The target is the bacterial flagellar basal-body rod protein FlgC.

Target sequence: MSFLTGMEVAASGLSAQRTRLDVTASNLANAETTRTAEGGPYQRRQVIFEARRAEDFGRQLDGAVRRVDVSDIEVDAVTPGRLVYDPGHPDADLEGYVQMPNVDVVEEMTEMVMASRSYEANATSFETLKNMAQRALSIG

Starting nanobody, numbered sequentially along the chain: QVQLVESGGGLVQPRGSLRLSCAASGFTSDNYVVSWYRQAPGKEREMVSTILVAVDVINYSDSVKGRFTISRDNAKNTVYLHMNSLKPEDTAVYYCNAFDGASYPWGQGTQVTVSS

Structure prediction before any mutation:
Amino acid sequence: MSFLTGMEVAASGLSAQRTRLDVTASNLANAETTRTAEGGPYQRRQVIFEARRAEDFGRQLDGAVRRVDVSDIEVDAVTPGRLVYDPGHPDADLEGYVQMPNVDVVEEMTEMVMASRSYEANATSFETLKNMAQRALSIG
Amino acid sequence: QVQLVESGGGLVQPRGSLRLSCAASGFTSDNYVVSWYRQAPGKEREMVSTILVAVDVINYSDSVKGRFTISRDNAKNTVYLHMNSLKPEDTAVYYCNAFDGASYPWGQGTQVTVSS
């Protein structure tokens, strides 16, 4: 694997994990938002990733080398949130129930910790490969 | 053995300010989330603010946006909640919590009272 191909793979990972962090942060910020501009409670967003082959003469190294791209950010409109009995709530239905967002705070925090761990690993790999490439150029 | 100690609570006048501290010990990396929660008398505990320490991803609840700021001091392993423009509605016991993917320790809480 060339230094350039390795740096491309690490950079794609940085971008993907940053997007994952931003989406989980948005979900957490809206975990109690019972009414959006579209009507109804906030619905959880999730990042959809796509593994792609690193291109070009990198084929001479390993055809399994993959970069990660964010293909979409999807709204989960299927999973229901919990119903909470609170007849005094302004968003309570006629029976006194409030439909809460389908955001699980612990699951979102788990995603944040995992994404942060992956982000740091990609940042370390990128810096290592950059330093190696710079040293190789200066020998010549 | 992760331990959290809150401090900085007290009695304050409306529109006043306080700074809460959450001192963390026992963590081996920066990959954890520190959260501030509060619980007013007779109410459920609610999330106020979070920070993912490693990369400074920060959230605030709508009730405190623009008035509260969360920050960290890595040298002291301490997360701060800077509370400005305080209202009587902010009266509560404030708790910090940390989550590293495996453990979910809580502090003992610090009382904030905003006089009416």
């Amino acid at each position: 694997m060339s230094f350039l191909t390795g740096m491309e793979v690490a950079a794609s990972g940085l971008s993907a994990q940053r997007t994952r962090l931003d989406v989980t942060a948005s979900n957490l910020a809206n975990a109690e938002t019972t009414r959006t501009a579209e009507g109804g409670p906030y619905q959880r967003r999730q990042v959809i990733f796509e593994a792609r082959r690193a291109e070009d003469f990198g084929r001479q190294l390993d055809g399994a080398v993959r970069r990660v791209d964010v293909s979409d950010i999807e709204v989960d409109a299927v999973t229901p949130g919990r119903l909470v009995y609170d007849p005094g709530h302004p968003d309570a239905d006629l029976e006194g129930y409030v439909q809460m967002p389908n955001v699980d705070v612990v699951e979102e925090m788990t995603e944040m910790v995992m994404a942060s761990r992956s982000y740091e690993a990609n940042a370390t790999s990128f810096e290592t490969l950059k330093n190696m490439a710079q040293r190789a150029l200066s020998i010549g | 053995q992760v331990q959290l100690v809150e401090s900085g609570g007290g009695l304050v006048q409306p529109r006043g300010s306080l700074r809460l501290s959450c001192a963390a010990s026992g963590f081996t990396s920066d990959n954890y989330v520190v959260s501030w929660y509060r619980q007013a008398p007779g109410k459920e505990r609610e999330m106020v603010s979070t920070i993912l320490v490693a990369v400074d991803v920060i959230n605030y609840s709508d009730s405190v946006k623009g008035r509260f700021t969360i920050s960290r001091d890595n040298a002291k392993n301490t997360v701060y909640l800077h509370m400005n423009s305080l209202k009587p509605e902010d009266t509560a016991v404030y708790y910090c919590n940390a989550f590293d993917g495996a453990s979910y320790p809580w502090g003992q809480g610090t009382q904030v009272t905003v006089s009416s």

Every structure and change in binding here is computed rather than measured.

## Variant 1: N31R+L52F+Y104N

Binder N31, in CDR1, hydrogen-bonds to target S116, E120 and the R117 backbone. The binder's L52 (CDR2) rests on target M112 and S116, and its Y104 (CDR3) on M109. This form is predicted to perform far worse than the parent sequence, here the starting design. No reliable pose emerges, so the cause is unclear.

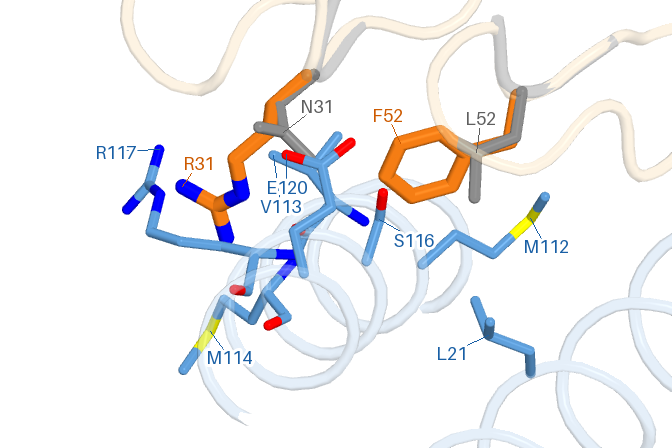
N31R and L52F overlaid on the earlier pose near target M112, S116 and E120, with old side chains gray, new ones orange and target residues blue. Here and below, any dashes link polar atoms that lie close in one sampled model; only those that persist from model to model count as bonds in the text.

## Variant 2: G101L+S103D

In CDR3, G101 grazes target V113, and S103 makes no lasting contact. Predicted engagement improves, and both swaps are kept. Binder L101 covers target T110 and V113 while D103 stays free, so added hydrophobic burial is the likely reason. Binder F99 also reaches V113, although N31 loses its backbone hydrogen bond.

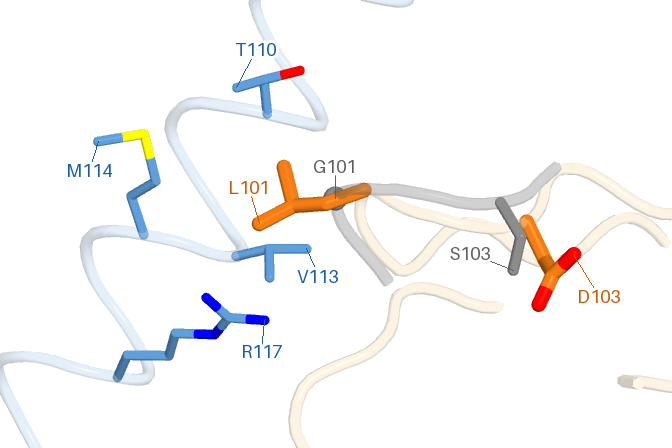
G101L and S103D with target T110, V113, M114 and R117.

## Variant 3: N59L+F99N+L101Y

Binder N59, in CDR2, hydrogen-bonds to the target's A25 backbone. The binder's F99 spans target V106, M109, T110 and V113, with L101 alongside. Computationally, this variant binds far less well than the parent sequence and has no dependable pose. Replacing the phenyl ring with a small amide may strip a largely nonpolar patch of its cover.

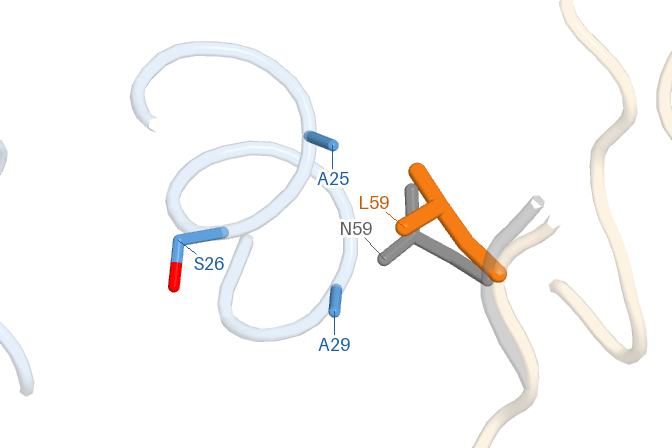
N59L overlaid on the earlier pose beside target A25, S26 and A29.

## Variant 4: L52V+Y104T

Binder L52 lies against target M112 and S116, and binder Y104 now against V106. The predicted performance is far below the parent sequence's, with no trustworthy placement. Both replacements are shorter and β-branched, and may fail to reach their partners.

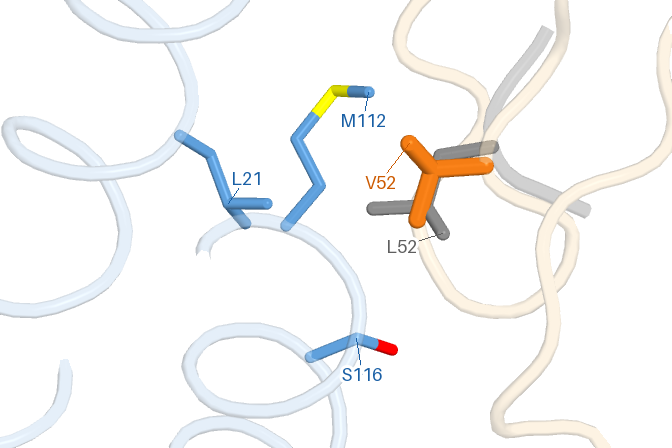
L52V with target L21, M112 and S116.

## Variant 5: V55L

V55, in CDR2, touches target Y119. Modelled engagement improves, and the swap stays. Leucine keeps Y119 and adds target S116, while binder framework M47 picks up target V105. The extra carbon probably lets the side chain lie further along the helix.

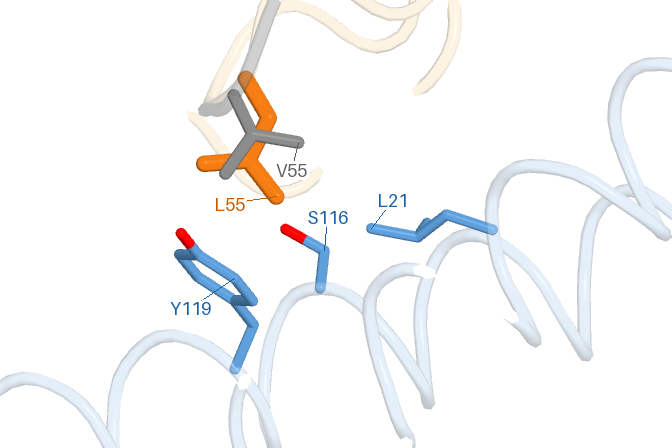
V55L with target L21, S116 and Y119.

## Variant 6: S29D+D56G+I58T

None of these residues, S29 in CDR1 and the others in CDR2, has a persistent contact. The variant computes as a better binder and becomes the parent sequence. Binder D29 brushes target R117, T58 brushes target A25, and L52 gains target L21. Charge attraction to R117 or a more pliable loop at G56 might help, but such faint contacts explain little.

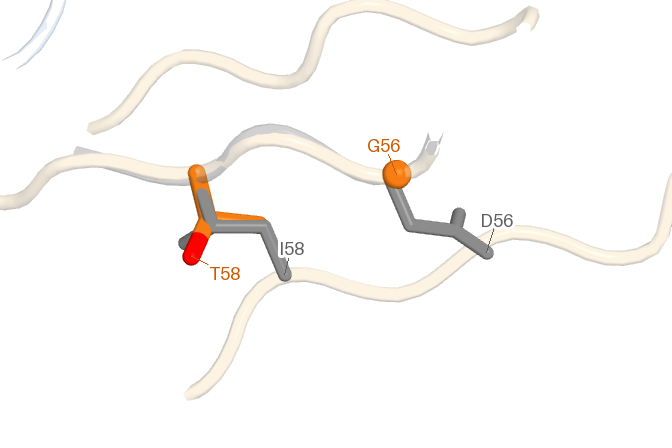
I58T and D56G, with no target residue near enough to draw.

## Variant 7: N31Y+F99T

Binder N31 hydrogen-bonds to target S116 and E120, and binder F99 covers the stretch from V106 to V113. This form is predicted to fare far worse than the parent sequence, and its position is uncertain. Losing either the compact amide or the broad ring could be responsible.

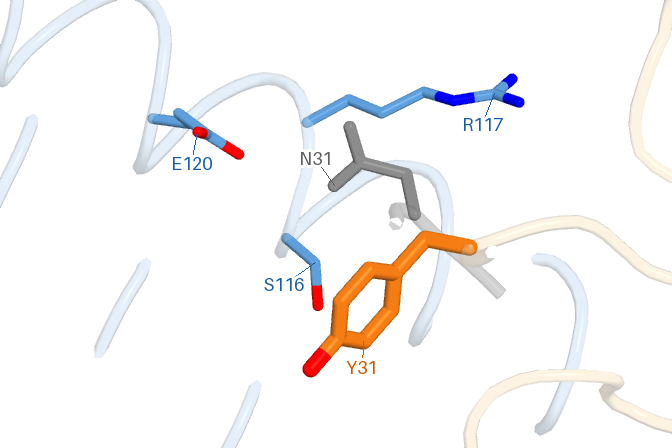
N31Y with target S116, R117 and E120.

## Variant 8: L52V+N59I

Binder L52 contacts target L21, M112 and S116, and binder N59 contacts L28 and A29. Predicted engagement falls below that of the parent sequence. Binder I59 adds target A25 and M112, and framework E44 forms a salt bridge with target R82. However, V52 only skims leucine's former partners, and binder N31 loses its bond to E120. Those losses apparently outweigh the gains.

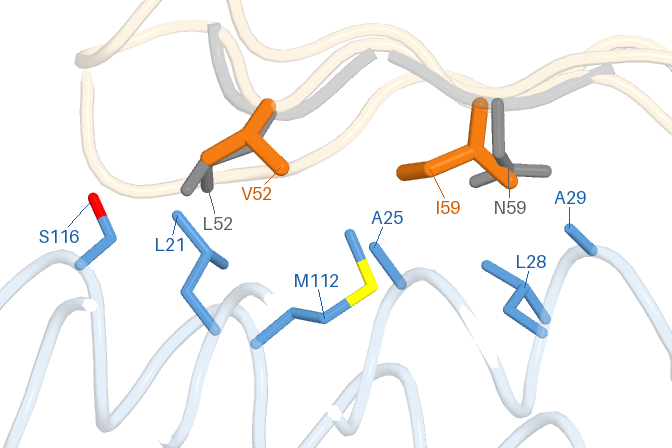
N59I and L52V with target L21, A25, L28, A29, M112 and S116.

## Variant 9: V33Y+T58I

V33, in CDR1, sits on target M112, and binder T58 just reaches A25. In the model, binding is far poorer than with the parent sequence. The tyrosine spreads over target M109, M112 and V113, but binder L52 loses L21 and S116, M47 loses L28, and I58 has no stable contact. The large ring may prop the surfaces apart.

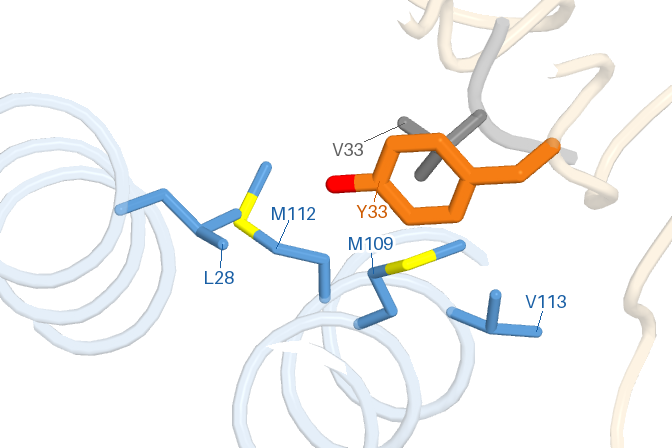
V33Y with target L28, M109, M112 and V113.

## Variant 10: L101G

Binder L101 now lies across target T110, V113 and M114. Against the target, the glycine form is predicted to perform worse than the parent sequence. It retains only a glancing contact with V113, and the pose changes. This lone reversal supports leucine as the useful swap in variant 2.

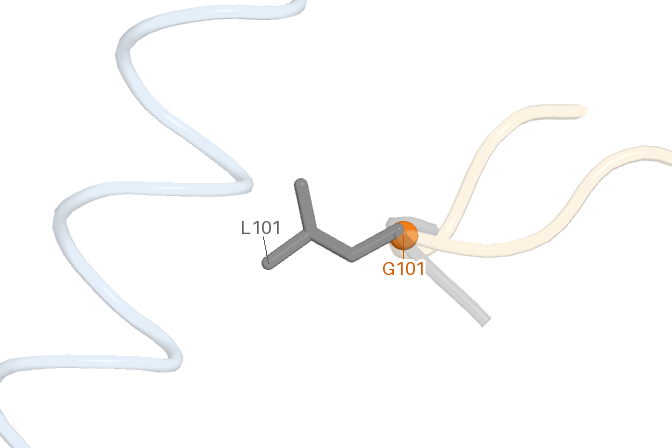
L101G with the old binder laid onto the new pose and no target residue near enough to draw.

## Variant 11: N31Y+N59F

Binder N31 bonds to target S116 and E120, while binder N59 meets L28 and A29. Computed engagement is greatly reduced relative to the parent sequence. Y31 touches target S116, R117 and E120 without hydrogen-bonding, F59 shifts to target A25 and M112, and binder V33 loses M112. Bulk seems a poor substitute for the amide's bonds, though either ring could be at fault.

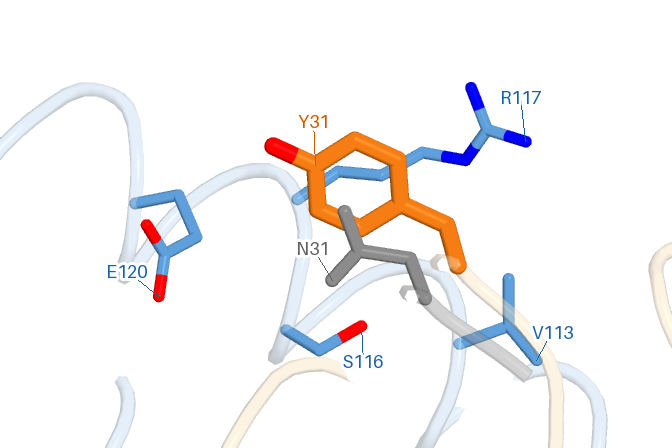
N31Y with target V113, S116, R117 and E120.

## Variant 12: S35A+N59S

Binder S35, at the end of CDR1, lightly touches target M109, and binder N59 rests on L28 and A29. Computationally, this variant binds better than the parent sequence, and both swaps carry forward. A35 remains marginal, S59 settles on target A25 and A29, and binder V57 gains target L21. A smaller residue facing these alanines may let CDR2 sit closer, although neither swap is tested alone.

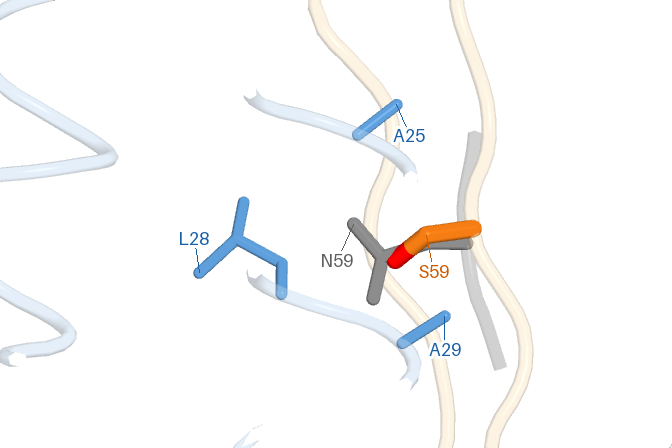
N59S with target A25, L28 and A29.

## Variant 13: Y32E+T50P+L55K

The binder's Y32 and T50 skim target V113 and L28, respectively, and its L55 leans on S116 and Y119. This form is predicted to perform far worse than the parent sequence, with no settled pose. Proline may distort the strand entering CDR2, and lysine puts charge where leucine helps.

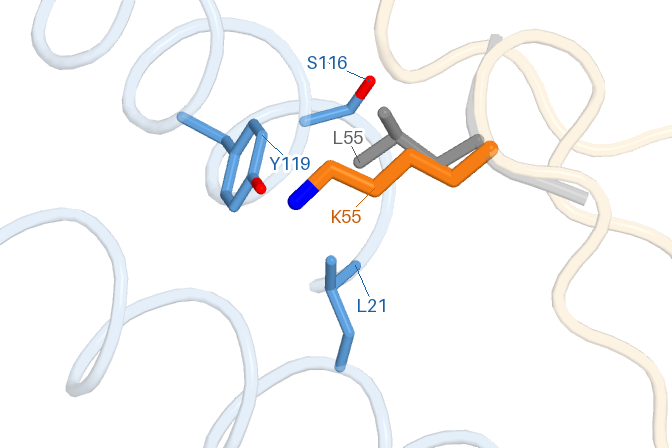
L55K overlaid on the earlier pose near target L21, S116 and Y119.

## Variant 14: N31E+L52F+D100N

Binder N31 bonds to target S116 and E120, L52 contacts target M112 and S116, and D100 grazes target V113 and R117. Predicted engagement drops far below the parent sequence's, and the pose is unreliable. Glutamate could be repelled by E120, and phenylalanine could crowd the helix.

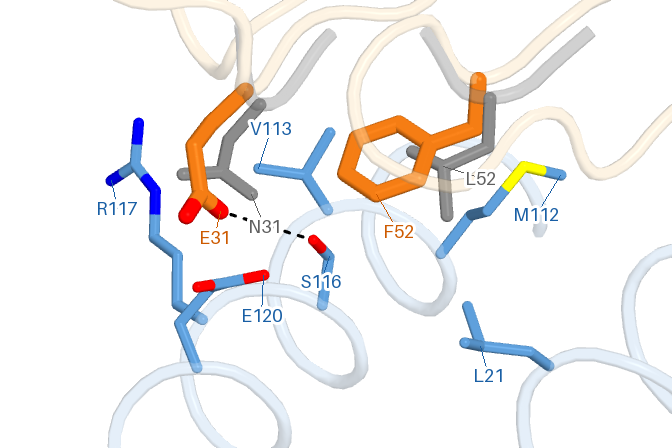
N31E and L52F with target L21, M112, S116, R117 and E120.

## Variant 15: F99M+D100F+Y104L

Binder F99 covers target V106, M109 and T110, Y104 shares V106, and D100 is peripheral. The variant computes as far weaker than the parent sequence and finds no convincing placement. All the replacements are hydrophobic, which suggests that CDR3 needs a particular shape as well.

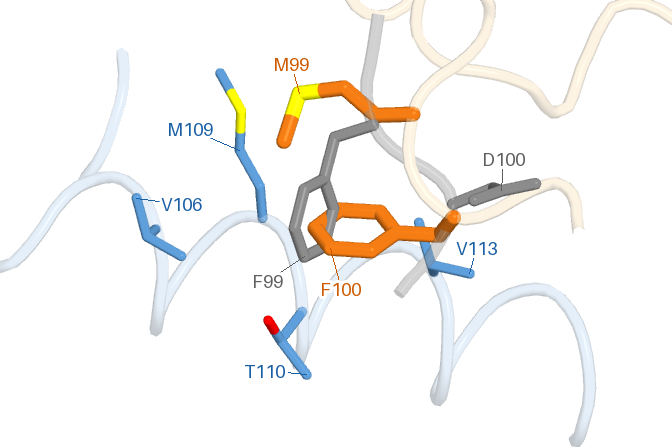
D100F and F99M with target V106, M109, T110 and V113.

## Variant 16: A54P+S59N+L101G

Binder A54 skims target S116 and E120, S59 meets target A25 and A29, and L101 covers target T110 and V113. This form is predicted to perform far worse than the parent sequence. P54 touches E120, but N59 keeps only A25, G101 has no lasting contact, and binder V33, V57 and Y104 all lose partners. L101G is costly alone, and the other swaps may compound it.

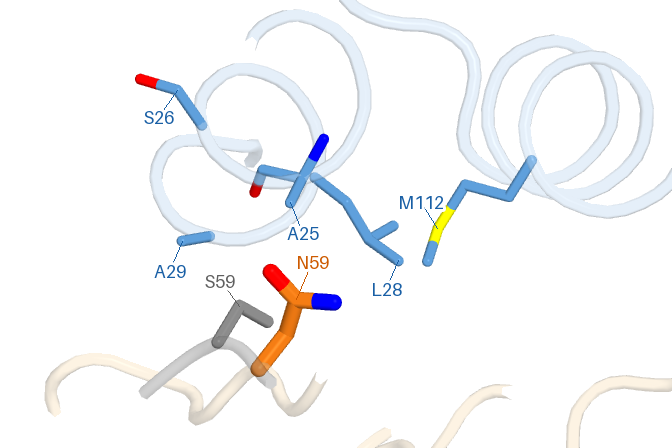
S59N with target A25, S26, L28, A29 and M112.

## What the target wants

Variant 12 is the best overall, with a confidently modelled interface and predicted binding far better than the start. It carries S29D+S35A+V55L+D56G+I58T+N59S+G101L+S103D.

Final sequence: QVQLVESGGGLVQPRGSLRLSCAASGFTDDNYVVAWYRQAPGKEREMVSTILVALGVTSYSDSVKGRFTISRDNAKNTVYLHMNSLKPEDTAVYYCNAFDLADYPWGQGTQVTVSS

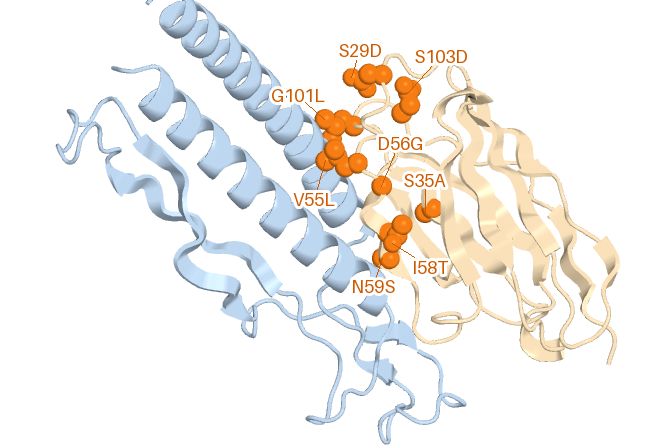
The whole final complex, with the target pale blue, the binder pale orange and changed side chains as orange spheres.

The predictions favor close-fitting hydrophobic cover of FlgC's helices. Binder F99 and Y104 supply aromatic rings at target V106, with F99 extending to M109 and T110. Leucines suit binder position 52 (facing M112 and S116), position 55 (S116 and Y119) and position 101 (T110 and V113). Only the leucines at 55 and 101 are supported by single swaps, and the other preferences are inferred from combinations.

The models also favor valines at binder positions 33 (facing M109 and M112) and 57 (L21), framework M47 against target L28 and V105, and a small residue at 59 facing A25 and A29. Binder N31 provides the polar anchor to target S116 and E120.

The predictions argue against bulk at binder positions 31, 33 and 59, resizing L52, removing the CDR3 rings, reverting L101, and prolines in or beside CDR2. Added acidity near target E120 also looks risky: binder D30 already sits close to it, as binder E46 does to target E32.